Researcher: The target is a DinB-like domain-containing protein from Planctomycetota.

Target sequence: MKATDLLRTQMTMSKDVTAGLLSSMSDAPLTFPTPQGGNHPTWVAGHLVYAEANLINHMLLGNTNPLLSWKDLFRGGSEPVATKNTYPALAELLAKWDEIRIQTLQLLDSLSDEDLDKSSLKPPPGREEIFGTYGKVFSMVVMHPLMHRGQVADARRAAGRDVLMF

Starting minibinder: RSRRERREERFDFFAYLFEYLFYRLFPGNPRLDEFFDFFYRYLDLARRMYFFFDDYFGFGSDFAFLDFLYNLFYVLFRSLYDYFRS

Folding the sequences together gives this model.
């Protein structure tokens, strides 16, 4: 089995369990209450979409991120707000994630296992240990949703909902 | 023990459990030894990525960390189980 086939499966599984948790929040107050002003589910959804597009289009390929207009709302380090109508609806964010993921998977389908050792064109300076190759960037696409999923699980518990483990 | 040290220990336990289960499920499979040389490099990458983002975002609760590990284990175990079952 090819490493690119394994990545495809893992990326799909990672998105499925994360989007599934986010979808379980669709009828809840997704931007309030936030735990201590932390990353609420709507921000997490938009951030994951923005970040995947940035990882693939900018860090890996050296191109302009097609979601650059989302930067102020969703970049790492942006301040999540609870203000009504600040963010696109969760369903809109999840649909955009599907669209971006199709493009990510199309790129992966064009690659051989040997291509995974190629250098990323614009990794953050000094962070090549994490972002420096195609394989590392695709591995980040697998892992990054899982890292933020826990913030959504915390918000779901704060809203009084049952725990979802899958 | 510090929060980071406890979380590092849980990464190590996850790696031990994963290796134990695969050697029990696929005894004598010659691909397992070579795979686990790669697997530990992959987990080192996952550890570096997690703590880089935790320093930056502050993922916060122990519950959020355990949610990450559980789902990472789910993704890895299920995808690789199907690979070695074939």
């Amino acid at each position: 089995m090819k490493a690119t086939d394994l990545l495809r499966t893992q990326m799909t599984m990672s998105k499925d369990v994360t989007a599934g948790l986010l979808s379980s929040m669709s009828d809840a107050p997704l931007t309030f209450p936030t735990p201590q002003g932390g990353n609420h589910p709507t921000w997490v959804a938009g951030h994951l979409v923005y970040a995947e597009a940035n990882l693939i289009n900018h860090m890996l390929l050296g191109n302009t991120n097609p979601l650059l207009s989302w930067k102020d709302l969703f970049r790492g380090g942006s301040e999540p707000v609870a203000t009504k109508n600040t963010y696109p609806a969760l369903a809109e964010l999840l649909a955009k994630w599907d669209e971006i993921r199709i493009q990510t998977l199309q790129l992966l389908d064009s690659l051989s296992d040997e291509d995974l050792d190629k250098s990323s064109l614009k990794p953050p300076p000094g962070r090549e240990e994490i972002f420096g190759t195609y394989g590392k960037v695709f591995s980040m696409v697998v892992m990054h949703p899982l890292m933020h999923r826990g913030q959504v699980a915390d918000a779901r518990r704060a809203a009084g909902r049952d725990v979802l483990m899958f | 023990r510090s929060r980071r040290e406890r979380r590092e220990e849980r990464f190590d336990f996850f790696a031990y459990l994963f290796e134990y289960l695969f050697y029990r499920l696929f005894p004598g499979n010659p691909r397992l030894d070579e795979f686990f040389d790669f697997f530990y490099r992959y987990l080192d990458l996952a550890r570096r990525m997690y703590f880089f983002f935790d320093d930056y975002f502050g993922f916060g609760s122990d519950f959020a960390f355990l949610d990450f590990l559980y789902n990472l284990f789910y993704v890895l175990f299920r995808s690789l189980y199907d690979y070695f079952r074939s």

Modeller: Every structure and binding outcome here is computed rather than measured.

Researcher: What does Y42D do in the binder's second helix?

Modeller: Predicted affinity holds steady, so the starting design stays the baseline. Tyr42 rests against the target's Met143, which the short, charged aspartate only grazes. That ring contact seems dispensable.

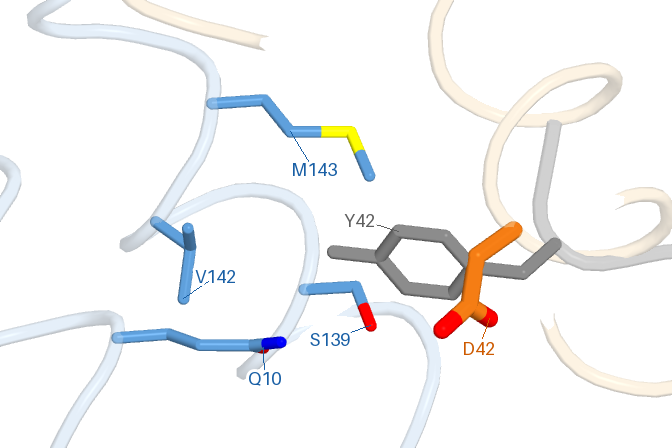
Y42D near Ser139, Val142 and Met143, with the old side chain gray, the new one orange and target residues blue. Dashes in these pictures mark polar contacts in a single prediction; a bond that most other predictions lack is treated as absent in the text.

Researcher: And N71M, in the third helix?

Modeller: Predicted affinity hardly moves. Methionine keeps asparagine's contact with the target's Arg149 and also reaches Val17, but the added hydrophobic contact brings no evident benefit.

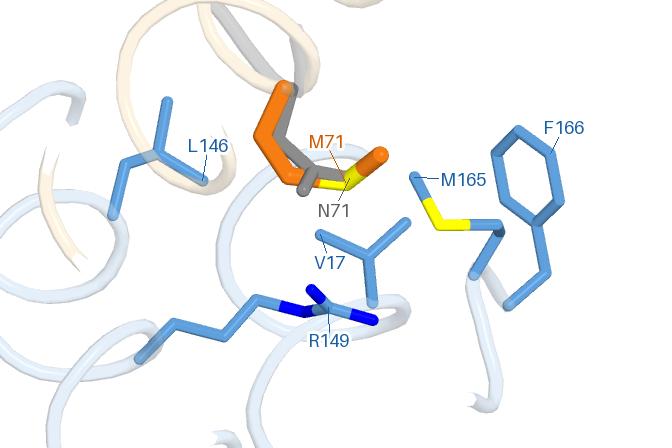
N71M beside the target's Val17 and Arg149.

Researcher: What about F53N, in the second helix?

Modeller: There is little change in predicted affinity. Phe53 lies against the target's Met140, His144 and Met147, while the smaller, polar asparagine retains only Met147. The contacts don't explain why that loss is tolerated.

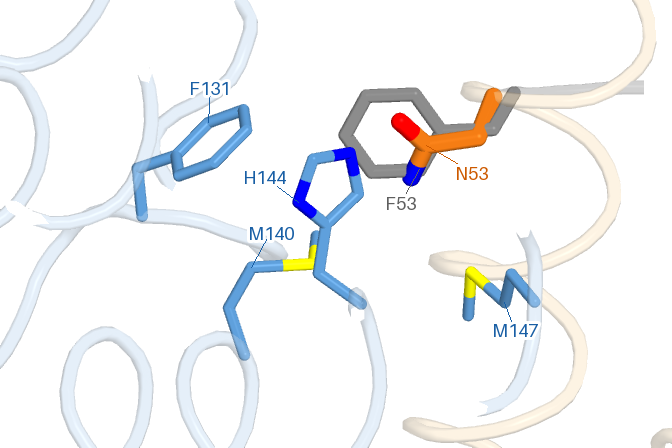
F53N with the target's Met140, His144 and Met147.

Researcher: How does F59L fare, in the loop between those helices?

Modeller: Predicted affinity rises, and this mutant becomes the baseline. Leucine gives up phenylalanine's contact with the target's His148 but stays on Met147. Nearby, binder Gly58 gains a backbone hydrogen bond to target Gln151, and binder Phe57 reaches target Gly77. The smaller side chain may let the loop settle more favorably.

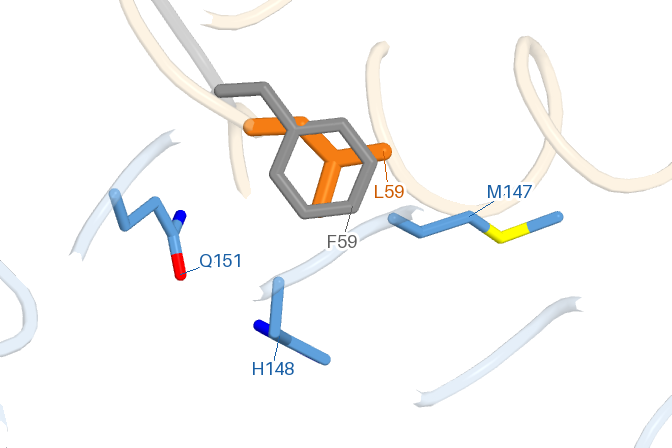
F59L near the target's Met147, His148 and Gln151.

Researcher: What happens with Y50R/S61P/Y70H?

Modeller: Predicted affinity falls sharply, so the F59L design stays. Arg50 loses tyrosine's hold on the target's Met147. Ser61 hydrogen-bonds to target Asp154 through side chain and backbone, whereas proline, with neither hydroxyl nor amide hydrogen, just brushes Gln36. His70 skims target Phe166, where tyrosine has no stable contact, and the whole binder shifts. Either loss could matter, but the mutations come together.

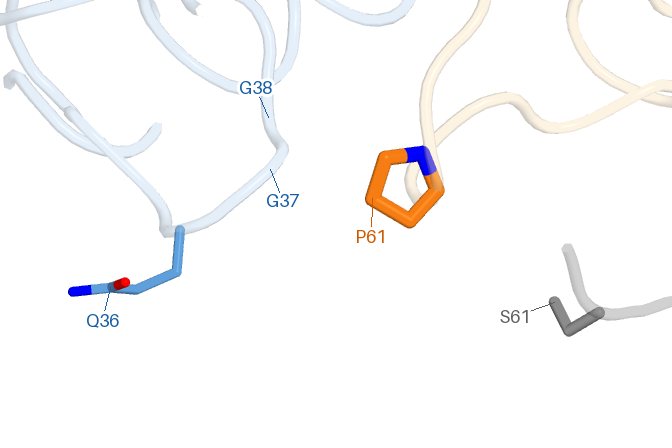
S61P near the target's Gln36, Gly37 and Gly38, with the old binder laid onto the new pose.

Researcher: And L17Y/L43V/N71S, one in each helix?

Modeller: This mutant raises predicted affinity and becomes the baseline, with F59L retained. Binder positions 17 and 43 have no lasting target contact before or after. The smaller Ser71 trades the target's Arg149 for Phe166, and binder Phe63 picks up target Ala153, Asp154 and Val163. The third helix may sit better, though no single mutation can take the credit.

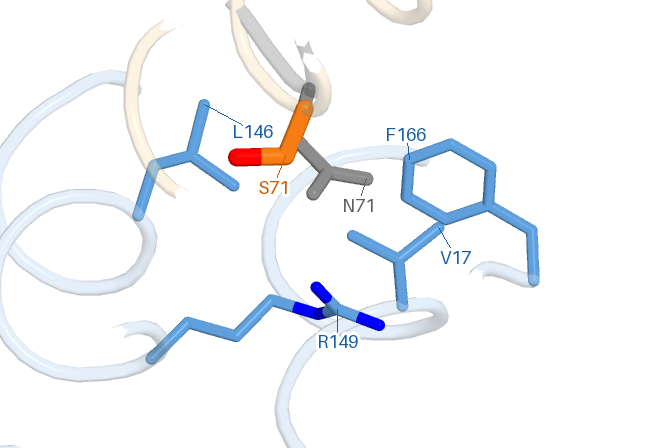
N71S with the target's Arg149 and Phe166.

Researcher: What comes of F35Y/F38A/Y83F?

Modeller: Predicted affinity stays level, and the baseline stands. Tyr35 gains contact with the target's Met1, Phe83 keeps tyrosine's contact there, and neither phenylalanine nor alanine at binder position 38 engages the target steadily. These changes appear peripheral.

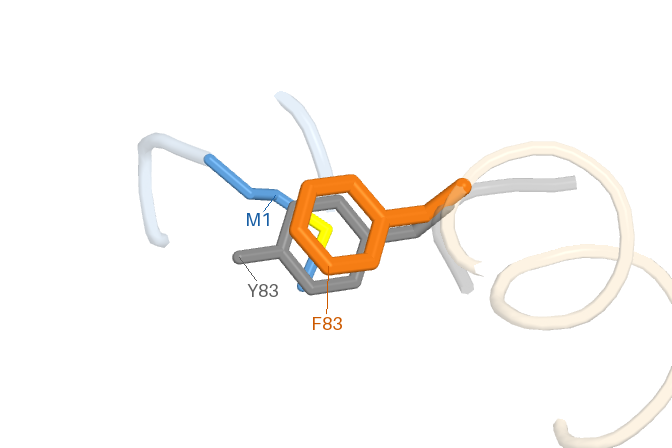
Y83F beside the target's Met1.

Researcher: How about R48Y/M49H/Y50W, all in the second helix?

Modeller: The fall in predicted affinity is large. Tyr48, like arginine, only grazes the target's Glu129 and Ile130, and Trp50 stays on Met147. His49 keeps target Ile130 and Met140 and adds Met147, but loses Lys136 and Ser139. Binder Leu45 also lets go of target Ile130 and Lys136. A rigid, polar ring may suit this largely hydrophobic patch less than flexible methionine, though the lost charge at 48 or extra bulk at 50 could contribute.

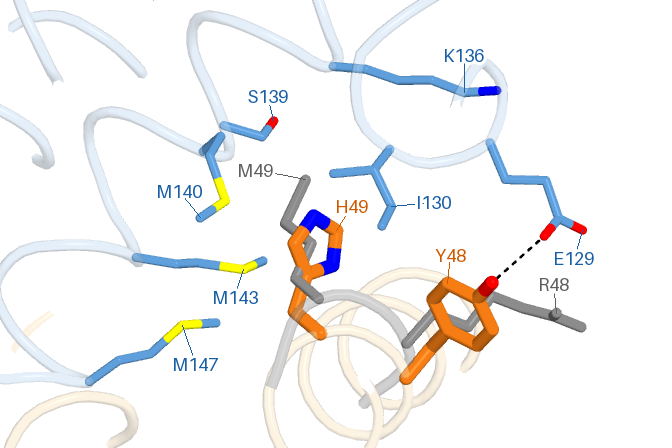
M49H and R48Y near the target's Glu129, Ile130, Lys136 and Met140.

Researcher: What does L45I/F53R/L59M give?

Modeller: Predicted affinity falls. Ile45 preserves leucine's contacts with the target's Ile130 and Lys136, and Met59 adds His148 to Met147. Arg53 leaves target Met140 and Met147 and barely meets His144 and His148, while binder Phe52 loses target Arg127 and Ile130. Since asparagine is tolerated at 53, arginine's charge or length is a likelier problem than the missing ring, but the other mutations may share the blame.

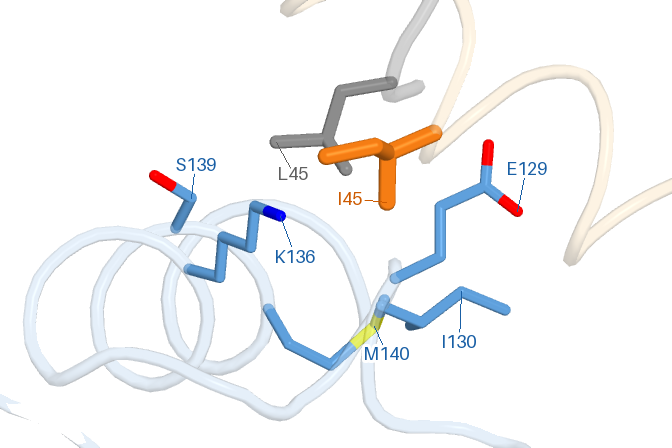
L45I with the target's Ile130 and Lys136.

Researcher: And R78M, in the third helix?

Modeller: It leaves predicted affinity much the same. Both long side chains lie against the target's Met13, so that contact apparently needs no charge. A new hydrogen bond from binder Tyr56 to target Arg127 brings no clear gain.

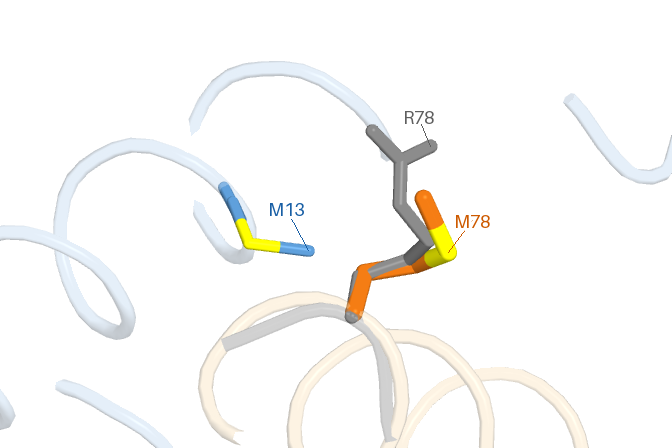
R78M beside the target's Met13.

Researcher: Where does F52W/L59I/V75Q land?

Modeller: About level with the baseline in predicted affinity. The larger Trp52 adds the target's Met140 to Arg127, Ile130 and Phe131. Gln75 keeps valine's contacts with target Gln10 and Met13 and adds hydrogen bonds to Gln10 and Ser14. However, Ile59 leaves target Met147, and binder Gly58 loses its bond to target Gln151. Gains and losses may cancel.

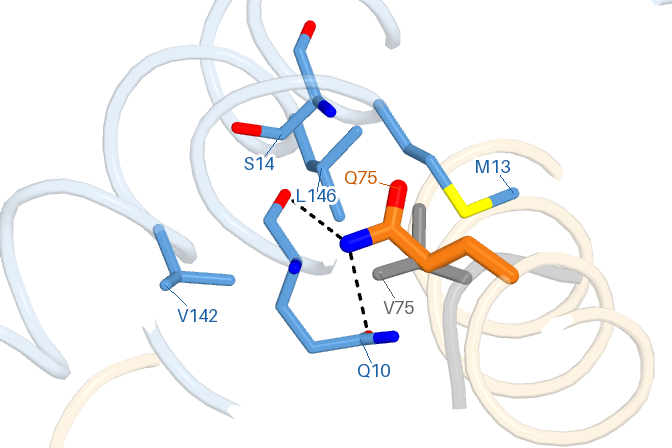
V75Q with the target's Gln10, Met13 and Ser14.

Researcher: What about F35Y alone?

Modeller: Predicted affinity is essentially unchanged. Phenylalanine has no steady partner, and tyrosine only brushes the target's Met1, so the added hydroxyl seems to offer little.

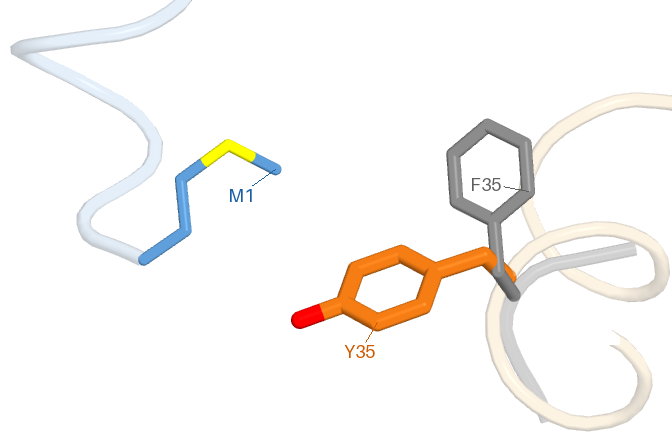
F35Y near the target's Met1.

Researcher: And Y83F alone?

Modeller: No real shift in predicted affinity follows. Either ring rests on the target's Met1, suggesting the hydroxyl is unnecessary.

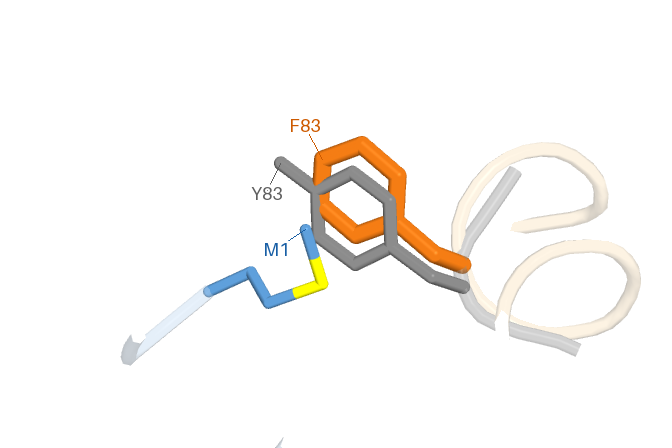
Y83F with the target's Met1.

Researcher: How does F57H/A64S/Y74V compare?

Modeller: Predicted affinity neither rises nor falls appreciably. His57 stays on the target's Gly76 and adds a hydrogen bond to His47. Ser64 stays on target Gly150 and bonds to the Gln151 backbone. The shorter Val74 keeps target Phe166 but loses Met13 and Val17. The new polar contacts may offset the lost packing.

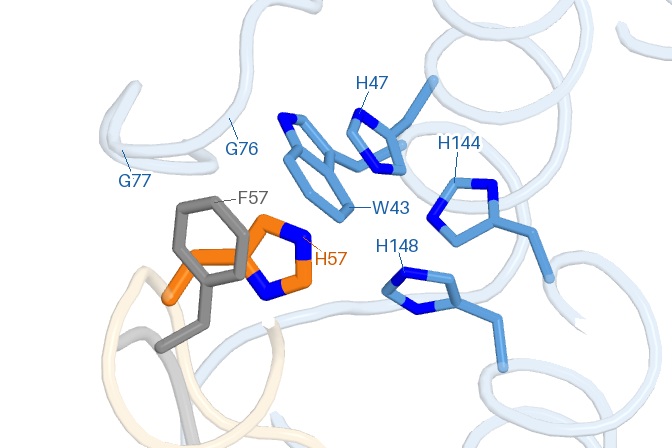
F57H near the target's His47 and Gly76.

Researcher: What does F63G do at the start of the third helix?

Modeller: The mutant roughly matches the baseline's predicted affinity. Phe63 covers the target's Ala153, Asp154, Arg157 and Val163, while glycine scarcely meets Asp154 and Arg157. This casts doubt on the ring's extra contacts as the reason for the predicted gain with L17Y/L43V/N71S.

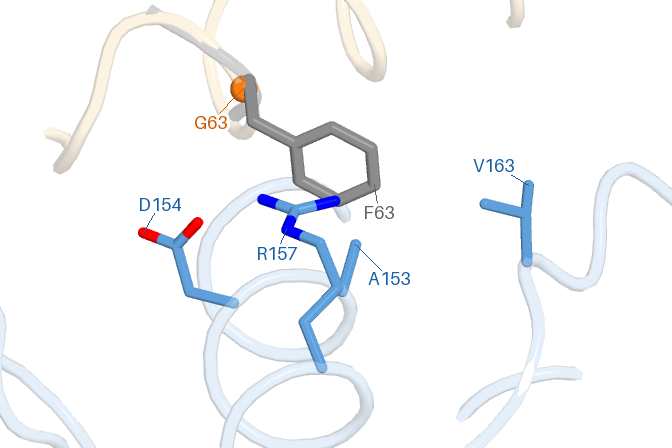
F63G with the target's Ala153, Asp154, Arg157 and Val163.

Researcher: And A46H/F63H/S79A?

Modeller: Here predicted affinity falls. His46 puts a ring where alanine meets the target's Met143, His63 retains only target Arg157, and Ala79 loses serine's hydrogen bond to target Gln10, touching Thr9 instead. Binder Tyr42 and Tyr50 come off target Met143 and Met147, respectively. Because glycine is tolerated at 63, crowding at 46 or the lost hydrogen bond seems likelier than lost packing at 63, though none is isolated.

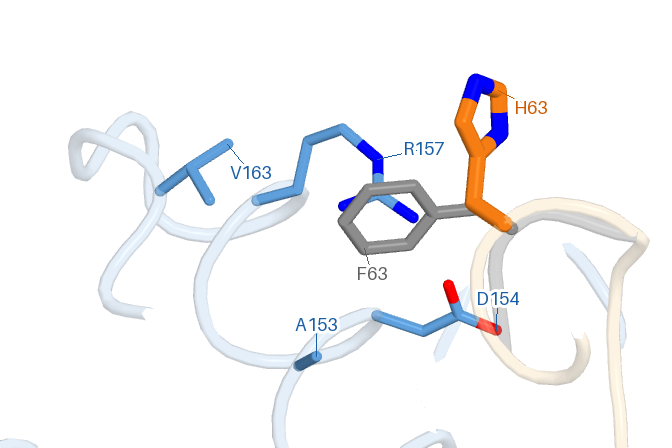
F63H near the target's Ala153, Asp154, Arg157 and Val163.

Researcher: Which design is best overall?

Modeller: The one carrying L17Y/L43V/F59L/N71S. Its predicted affinity is far above the starting design's, and its interface is modelled with confidence.

Final sequence: RSRRERREERFDFFAYYFEYLFYRLFPGNPRLDEFFDFFYRYVDLARRMYFFFDDYFGLGSDFAFLDFLYSLFYVLFRSLYDYFRS

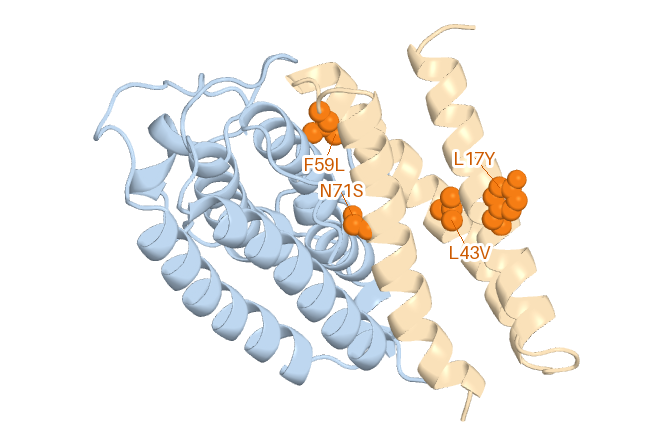
The final complex, with the target pale blue, the binder pale orange and side chains that differ from the start as orange spheres.

Researcher: What does this target want from a binder?

Modeller: The predictions favor hydrophobic side chains along the target's Met140, Met143, Leu146 and Met147, and on nearby Ile130. The binder supplies Leu45, a small Ala46, a flexible Met49, Tyr50 and Phe52, with Phe68 and Leu72 from the third helix, though none is tested alone. The clearest single preference is leucine over phenylalanine at binder position 59, on target Met147. Ser71 is favored together with Tyr17 and Val43.

The best model also has polar links from binder Gly58, Ser61 and Ser79 to target Gln151, Asp154 and Gln10, respectively, and a salt bridge from binder Asp67 to target Arg149.

Binder positions 35, 42, 63, 78 and 83 tolerate change, as does 53 to asparagine, and extra contacts alone need not raise predicted affinity. The predictions disfavor combinations that put arginine or histidine into the second helix's hydrophobic face at 46, 49, 50 or 53, including those that also remove the hydrogen bonds of Ser61 or Ser79.